# Editing a minibinder against RecX

The target is the regulatory protein RecX from a Gammaproteobacteria bacterium. Its site is mostly helical and rich in lysine and arginine, with nonpolar patches between the charges.

Target sequence: MNNIEDNLIRKKLMDFLSRREHSKKELFNKLFKRVNDLELLNQEIDRLANEGLQSDERFSEAYIRSKTQAGYGPIKIKMELAQKGISNNFLDKKFSELEINWEKEINDLLLKKFPKTKYNFEEEKTKAKAINFLQRRGFDFDLSYRQVIGY

Starting binder, 75 residues: KKSFLARLFEKYREFQAKFFRNPGDPFDDDDEDDEEAEKRFKRRMKKFSESGEGFDADEYQELESELEKEIEKSQ

Folding the sequences together gives this model.
Amino acid sequence: MNNIEDNLIRKKLMDFLSRREHSKKELFNKLFKRVNDLELLNQEIDRLANEGLQSDERFSEAYIRSKTQAGYGPIKIKMELAQKGISNNFLDKKFSELEINWEKEINDLLLKKFPKTKYNFEEEKTKAKAINFLQRRGFDFDLSYRQVIGY
Amino acid sequence: KKSFLARLFEKYREFQAKFFRNPGDPFDDDDEDDEEAEKRFKRRMKKFSESGEGFDADEYQELESELEKEIEKSQ
């Protein structure tokens, strides 16, 4: 049995948070099968948030920056953050605040993954491959199309 | 102003990011159990300790000890 005693819930939550930022929903999902008192689990998570040790805002910003740097687009990032309990209203505000230049991010990704030394962008099939790749990465279709055409 | 414990967490995370950066996705640990996470951490600690590349194992151990002490006080 790998249950966590009630008096160790806080310590386990702090161990998670010491390693990286987490959303409240992430913390709950990591522990809910291992604790008997789910109300206490939520209370301890809320307590850590009130103390500033947990923050959905800090988690969201760290997540967005990490995934953008890894070459992922806002559609995919928003979907993943929604699954981690971050509301769409908050996400729209946070993305606006960060002022990420998605055109630049797409262009940088194209230079890295579709170098013109290996790909002939006069061919329509090559353009289609690049657009599909950007779609899988979670970039908007209209923006992906424009950036590929202008590449 | 941030509490002492919050600043201690921030310092610990910065140290880990500097010396123990996950080469893959740092947020991809949803399937990893506690034992796997601890083994991965210990292997990276050992590797950096042996390499000596700017890593101060005594400083890190002191930081972990201070963190544990402050966590216990916050109970």

Every structure and every effect on binding here is a computational prediction, not a measurement. Edits are always to the binder, and each variant is built on the template, the best design so far.

## Helices 1 to 3

Arg13→Phe + Asp25→Gln + Phe27→Tyr + Phe41→Glu spans three helices. Binder Arg13 bonds to target Glu21 and the Leu17 backbone, Asp25 pairs with target Lys67, Phe27 nestles among target Arg20, Phe59, Ala62, Tyr63 and Ser66, and Phe41 grazes target Arg19. With these edits, binding would probably be compromised. The variant cannot be placed reliably, perhaps because salt bridges are removed.

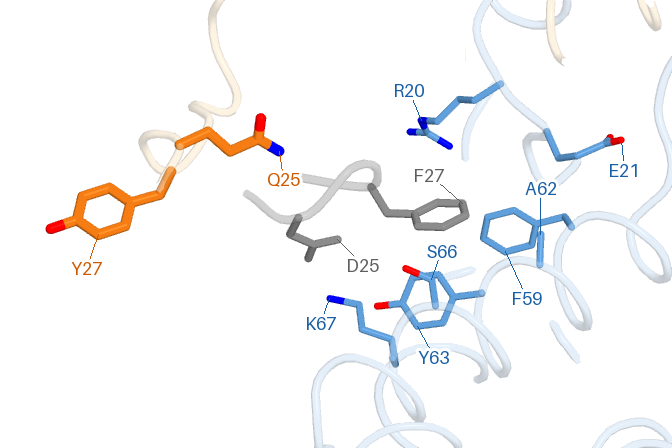
Phe27→Tyr + Asp25→Gln overlaid on the template's pose near target Phe59, Tyr63 and Lys67, with old side chains gray, new ones orange and target residues blue. Dashes in these pictures mark polar contacts in a single prediction; the text counts only contacts that most of the models share.

Phe41→Thr alone replaces the helix 3 ring that grazes target Arg19. The predicted verdict is improvement, and this becomes the template. Thr41 makes no lasting contact, while binder Gln75 gains a hydrogen bond to the target's Asn7 backbone. The local contacts do not explain the gain.

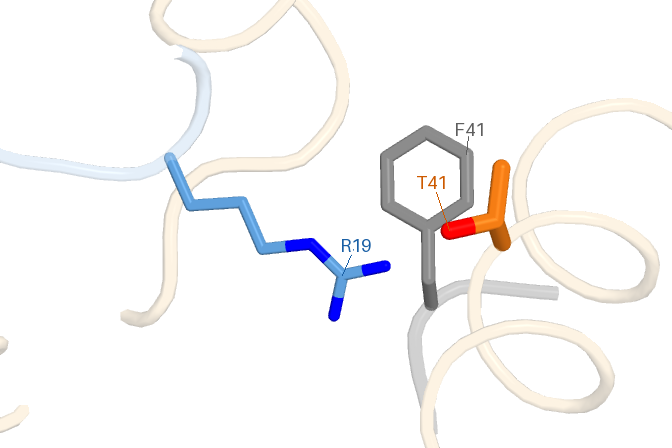
Phe41→Thr beside target Arg19.

Phe9→Met + Tyr12→Asn removes two helix 1 rings, the first lying against target Met14, Leu17, Ser18 and Leu53, the second against Ser18. The computed takeaway is that binding deteriorates. No dependable pose emerges, possibly because the smaller pair covers this patch poorly.

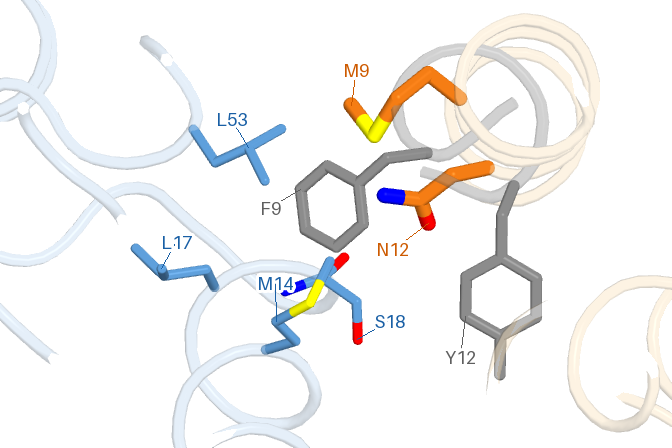
Phe9→Met + Tyr12→Asn overlaid on the template's pose near target Met14, Leu17, Ser18 and Leu53.

## The acidic loop and the C-terminus

In Asp30→Val + Ser74→Thr + Gln75→Phe, the original loop aspartate sits near like-charged target Glu26, the serine hydrogen-bonds to target Arg10 and Arg47, and the glutamine to target Asn7. If tested, the variant should come out behind the template. Its placement is uncertain, and no single edit can be blamed.

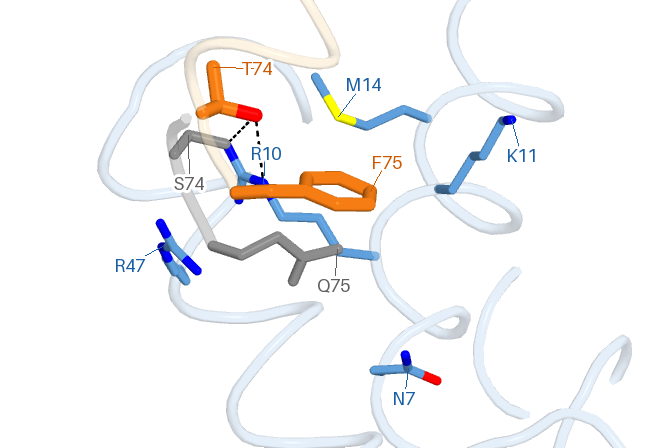
Ser74→Thr + Gln75→Phe near target Asn7, Arg10 and Arg47.

Asp29→Trp + Asp34→Gln + Ser74→Trp changes that serine and two acids: Asp29 pairs with target Arg20 and Lys30, and Asp34 with target Lys12 and Arg34. Following these edits, the target is expected to be bound worse than by the template. Trp29 finds no stable partner, Gln34 only brushes target Lys12 and Arg19, and Trp74 skims target Arg47. Neutral side chains probably suit this basic surface less well.

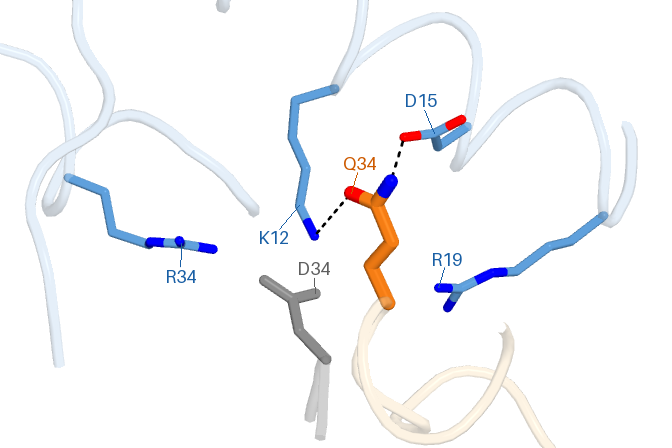
Asp34→Gln near target Lys12, Arg19 and Arg34.

## The nonpolar patches and helix 4

Tyr12→Gly + Phe27→His + Glu68→Tyr alters the ring on target Ser18, the ring against target Phe59 and Tyr63, and a salt bridge to target Lys11. The variant shows greatly reduced predicted binding. It has no reliable pose; glycine may loosen helix 1, and histidine may be too polar for the aromatic patch.

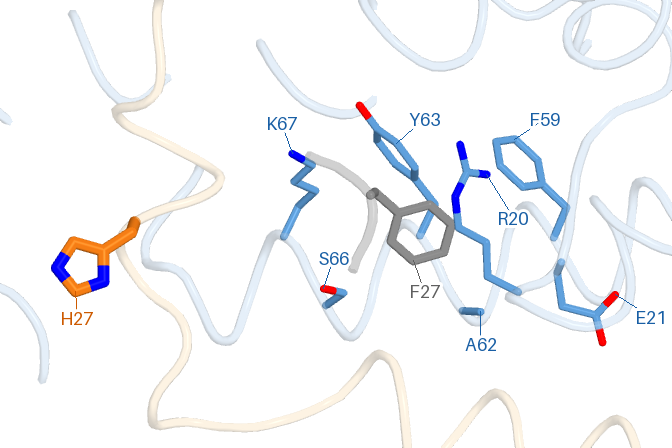
Phe27→His overlaid on the template's pose near target Arg20, Phe59 and Tyr63.

Phe9→Met + Gln75→Leu replaces the ring on target Met14, Leu17, Ser18 and Leu53, and the glutamine bonded to target Asn7. With these edits, binding would probably be improved, and both are carried forward. Met9 keeps the ring's partners, and Leu75 rests on target Arg10 and Lys11, plausibly along their aliphatic stems. Methionine is therefore tolerated here, which casts suspicion on Asn12 in the earlier pairing.

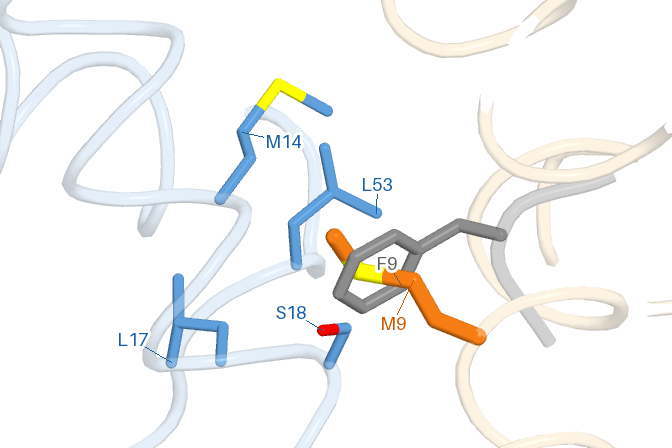
Phe9→Met among target Met14, Leu17, Ser18 and Leu53.

In Leu5→Glu + Arg13→Leu + Glu68→Arg + Leu75→Val, the outgoing Leu5 covers target Met14 and Leu53, Arg13 holds target Leu17 and Glu21, and Glu68 and Leu75 both meet target Lys11. The predicted verdict is severe impairment. No trustworthy pose results. An acid on a nonpolar patch, lost arginine bonds and a positive charge facing lysine could all contribute.

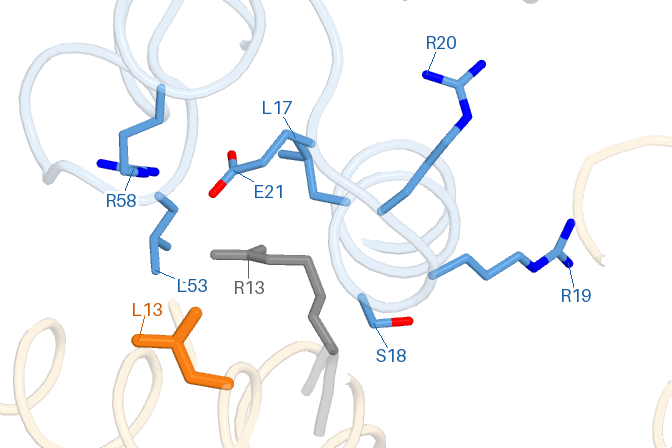
Arg13→Leu overlaid on the template's pose near target Leu17, Arg20 and Glu21.

Leu75→Phe changes only the terminal residue lying on target Arg10 and Lys11. The takeaway is that modelled binding deteriorates. Phe75 touches the same residues, so the contacts offer little explanation, though a rigid ring may fit them less comfortably.

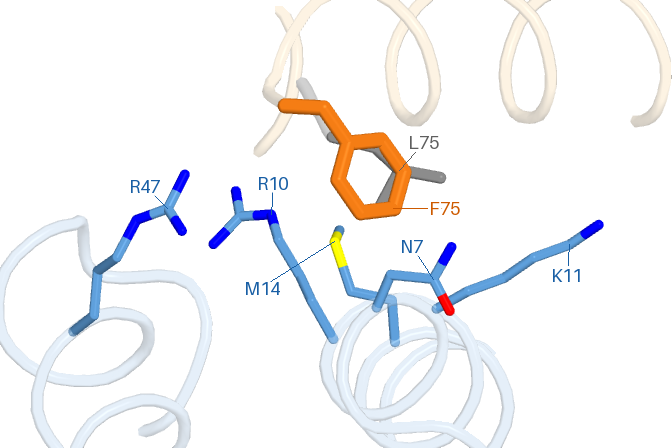
Leu75→Phe beside target Arg10 and Lys11.

Met9→Tyr + Phe27→Tyr + Glu72→Ile + Leu75→Phe combines that edit with changes facing the target's Met14 and Phe59 patches, and at a glutamate that skims target Lys11. If tested, it should come out far behind the template. The binder's position is unresolved. Both variants containing Tyr27 fare poorly, hinting that its hydroxyl is unwelcome, but neither isolates it.

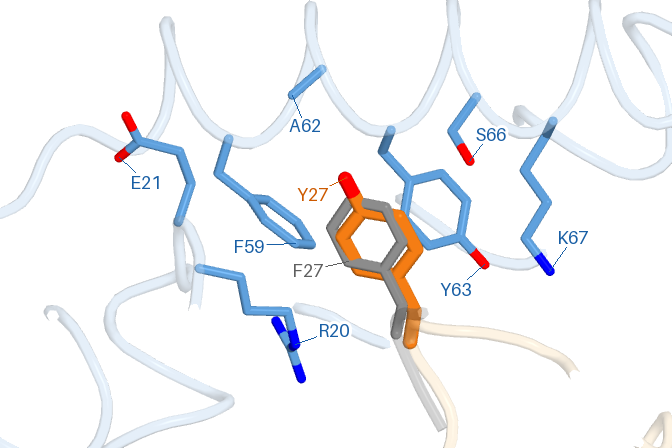
Phe27→Tyr near target Phe59, Ala62, Tyr63 and Ser66.

## Around target Arg19 and Lys11

In Pro26→Leu + Asp34→Glu + Ala37→Ile, the proline lightly touches target Arg20 and Ser66, the aspartate pairs with target Lys12 and Arg19, and the alanine just reaches that arginine. Following these edits, the target is expected to be bound better, and the variant becomes the template. Leu26 remains peripheral, Glu34 keeps the bridge to target Lys12, and Ile37 settles against target Arg19. Binder Asp28 also replaces Asp25 as the partner of target Lys67. Added packing with the charge preserved may explain the joint gain.

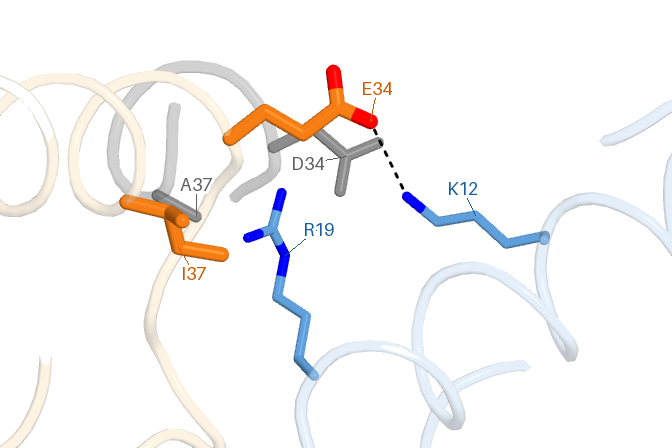
Asp34→Glu + Ala37→Ile beside target Lys12 and Arg19.

Glu64→Lys reverses a helix 4 charge that has no regular target partner. The variant shows essentially unchanged predicted binding, and the template stays. Lys64 is also unengaged, which probably explains the indifference, although a few contacts elsewhere lapse.

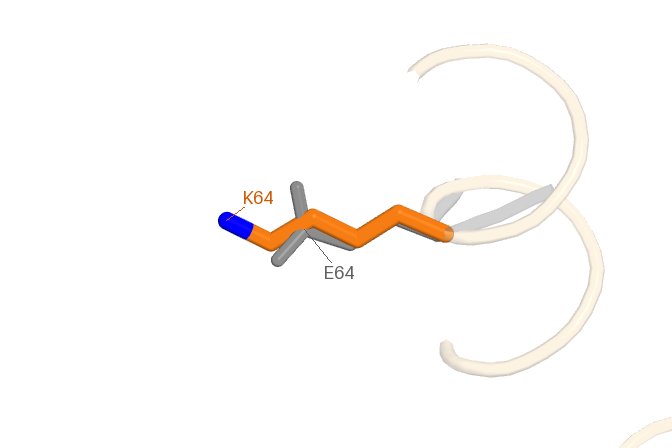
Glu64→Lys, with no target residue near enough to draw.

Leu26→Phe + Asp30→Glu enlarges a residue at the edge of target Arg20 and Ser66 and lengthens the acid near target Glu26. With these edits, binding would probably be badly compromised. Phe26 leans on target Arg20, and Glu30 reaches target Lys84 while staying near Glu26. However, binder Glu68 and Ile71 both lose target Lys11, suggesting that the local gains come at the expense of helix 4.

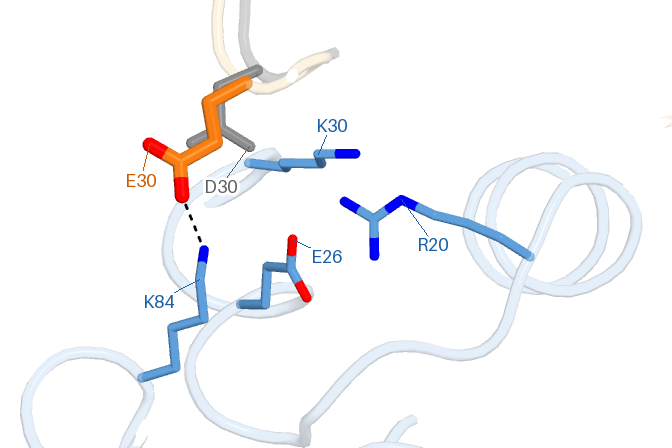
Asp30→Glu among target Arg20, Glu26, Lys30 and Lys84.

Ile71→Gln + Leu75→Arg swaps two aliphatic residues that together cover target Arg10, Lys11 and Met14. The computed verdict is severe impairment. Gln71 keeps target Met14 and hydrogen-bonds to target Asp15, but Arg75 disengages, and salt bridges from binder Asp29 to target Lys30 and binder Glu68 to target Lys11 vanish. Reduced nonpolar cover and repulsion from the basic surface are plausible causes.

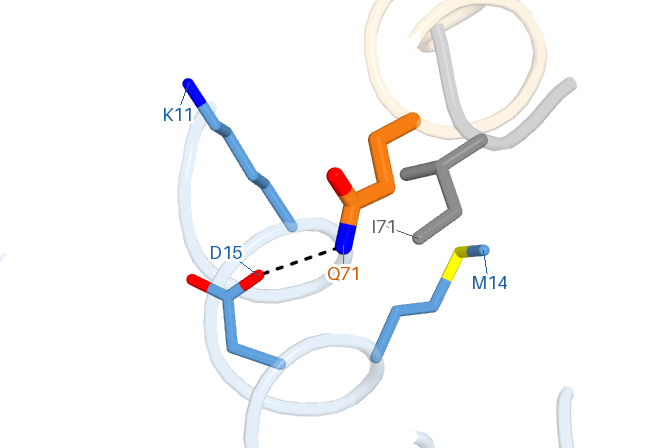
Ile71→Gln near target Lys11, Met14 and Asp15.

In Gln16→Met + Gly24→Ala + Glu32→Leu + Leu75→Gln, the old Gln16 grazes target Ser18 and Arg19, Gly24 skims target Ser66, Lys67 and Ala70, Glu32 has no consistent partner, and Leu75 lies on target Arg10 and Lys11. The takeaway is that predicted binding improves, and all four edits are kept. Met16, Ala24 and Gln75 rest against target Arg19, Lys67 and Lys11 respectively, while Leu32 stays free. Target Arg19 also gains a backbone hydrogen bond from binder Leu26 and a salt bridge from binder Asp29, so closer enclosure of that arginine may underlie the gain.

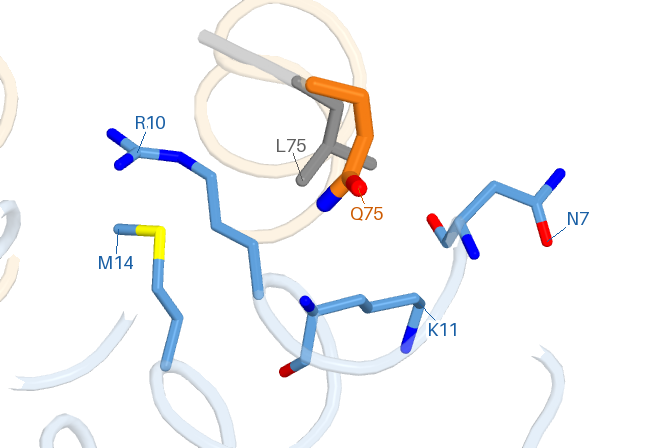
Leu75→Gln near target Asn7, Arg10 and Lys11.

Arg13→Phe + Ala24→Gly + Glu34→Tyr + Glu68→Arg replaces the arginine bonded to target Leu17 and Glu21, the methyl on target Lys67, the acid bridging target Lys12 and Arg34, and the acid paired with target Lys11. If tested, it should come out far behind the template. No convincing pose appears, probably because so much charge pairing goes at once.

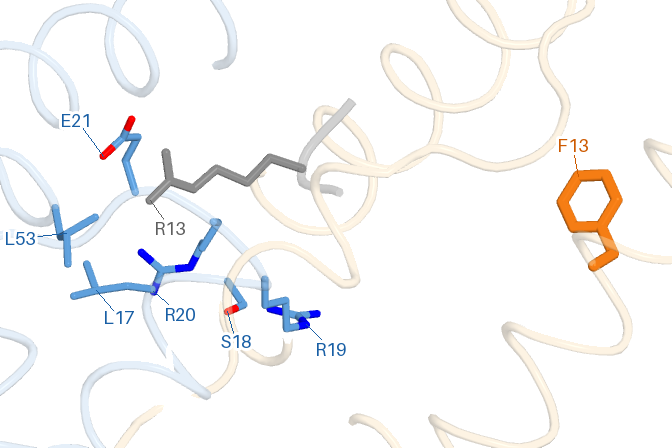
Arg13→Phe overlaid on the template's pose near target Leu17, Arg20 and Glu21.

## The whole interface

The best design, predicted to bind far better than the start, carries Phe9→Met + Gln16→Met + Gly24→Ala + Pro26→Leu + Glu32→Leu + Asp34→Glu + Ala37→Ile + Phe41→Thr. Its interface is modelled with confidence.

Final sequence: KKSFLARLMEKYREFMAKFFRNPADLFDDDDLDEEEIEKRTKRRMKKFSESGEGFDADEYQELESELEKEIEKSQ

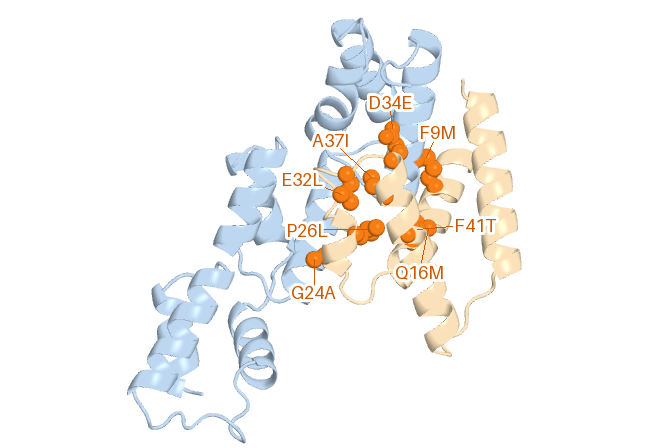
The final complex, with the target pale blue, the binder pale orange and side chains that differ from the start as orange spheres.

The predictions favor a binder that meets the target's basic residues with acids: Asp29 for target Arg19, Arg20 and Lys30, Glu34 for target Lys12 and Arg34, and Glu68 for target Lys11. Binder Arg13 supplies the opposite charge for target Glu21.

They also favor nonpolar cover, with binder Leu5, Met9 and Ile71 over target Met14, Leu17 and Leu53, binder Phe27 against target Phe59 and Tyr63, and binder Met16, Leu26 and Ile37 around target Arg19. Binder Tyr12 covers target Ser18. Threonine is preferred to phenylalanine at binder position 41, and glutamine or leucine serves at 75.

The predictions discourage removing the paired charges, shrinking Tyr12, adding polarity at binder positions 5, 27 or 71, enlarging 26 and 30 together, and ending on phenylalanine. Only the preferences against phenylalanine at 41 and 75 rest on isolated edits; the others are inferred from combinations.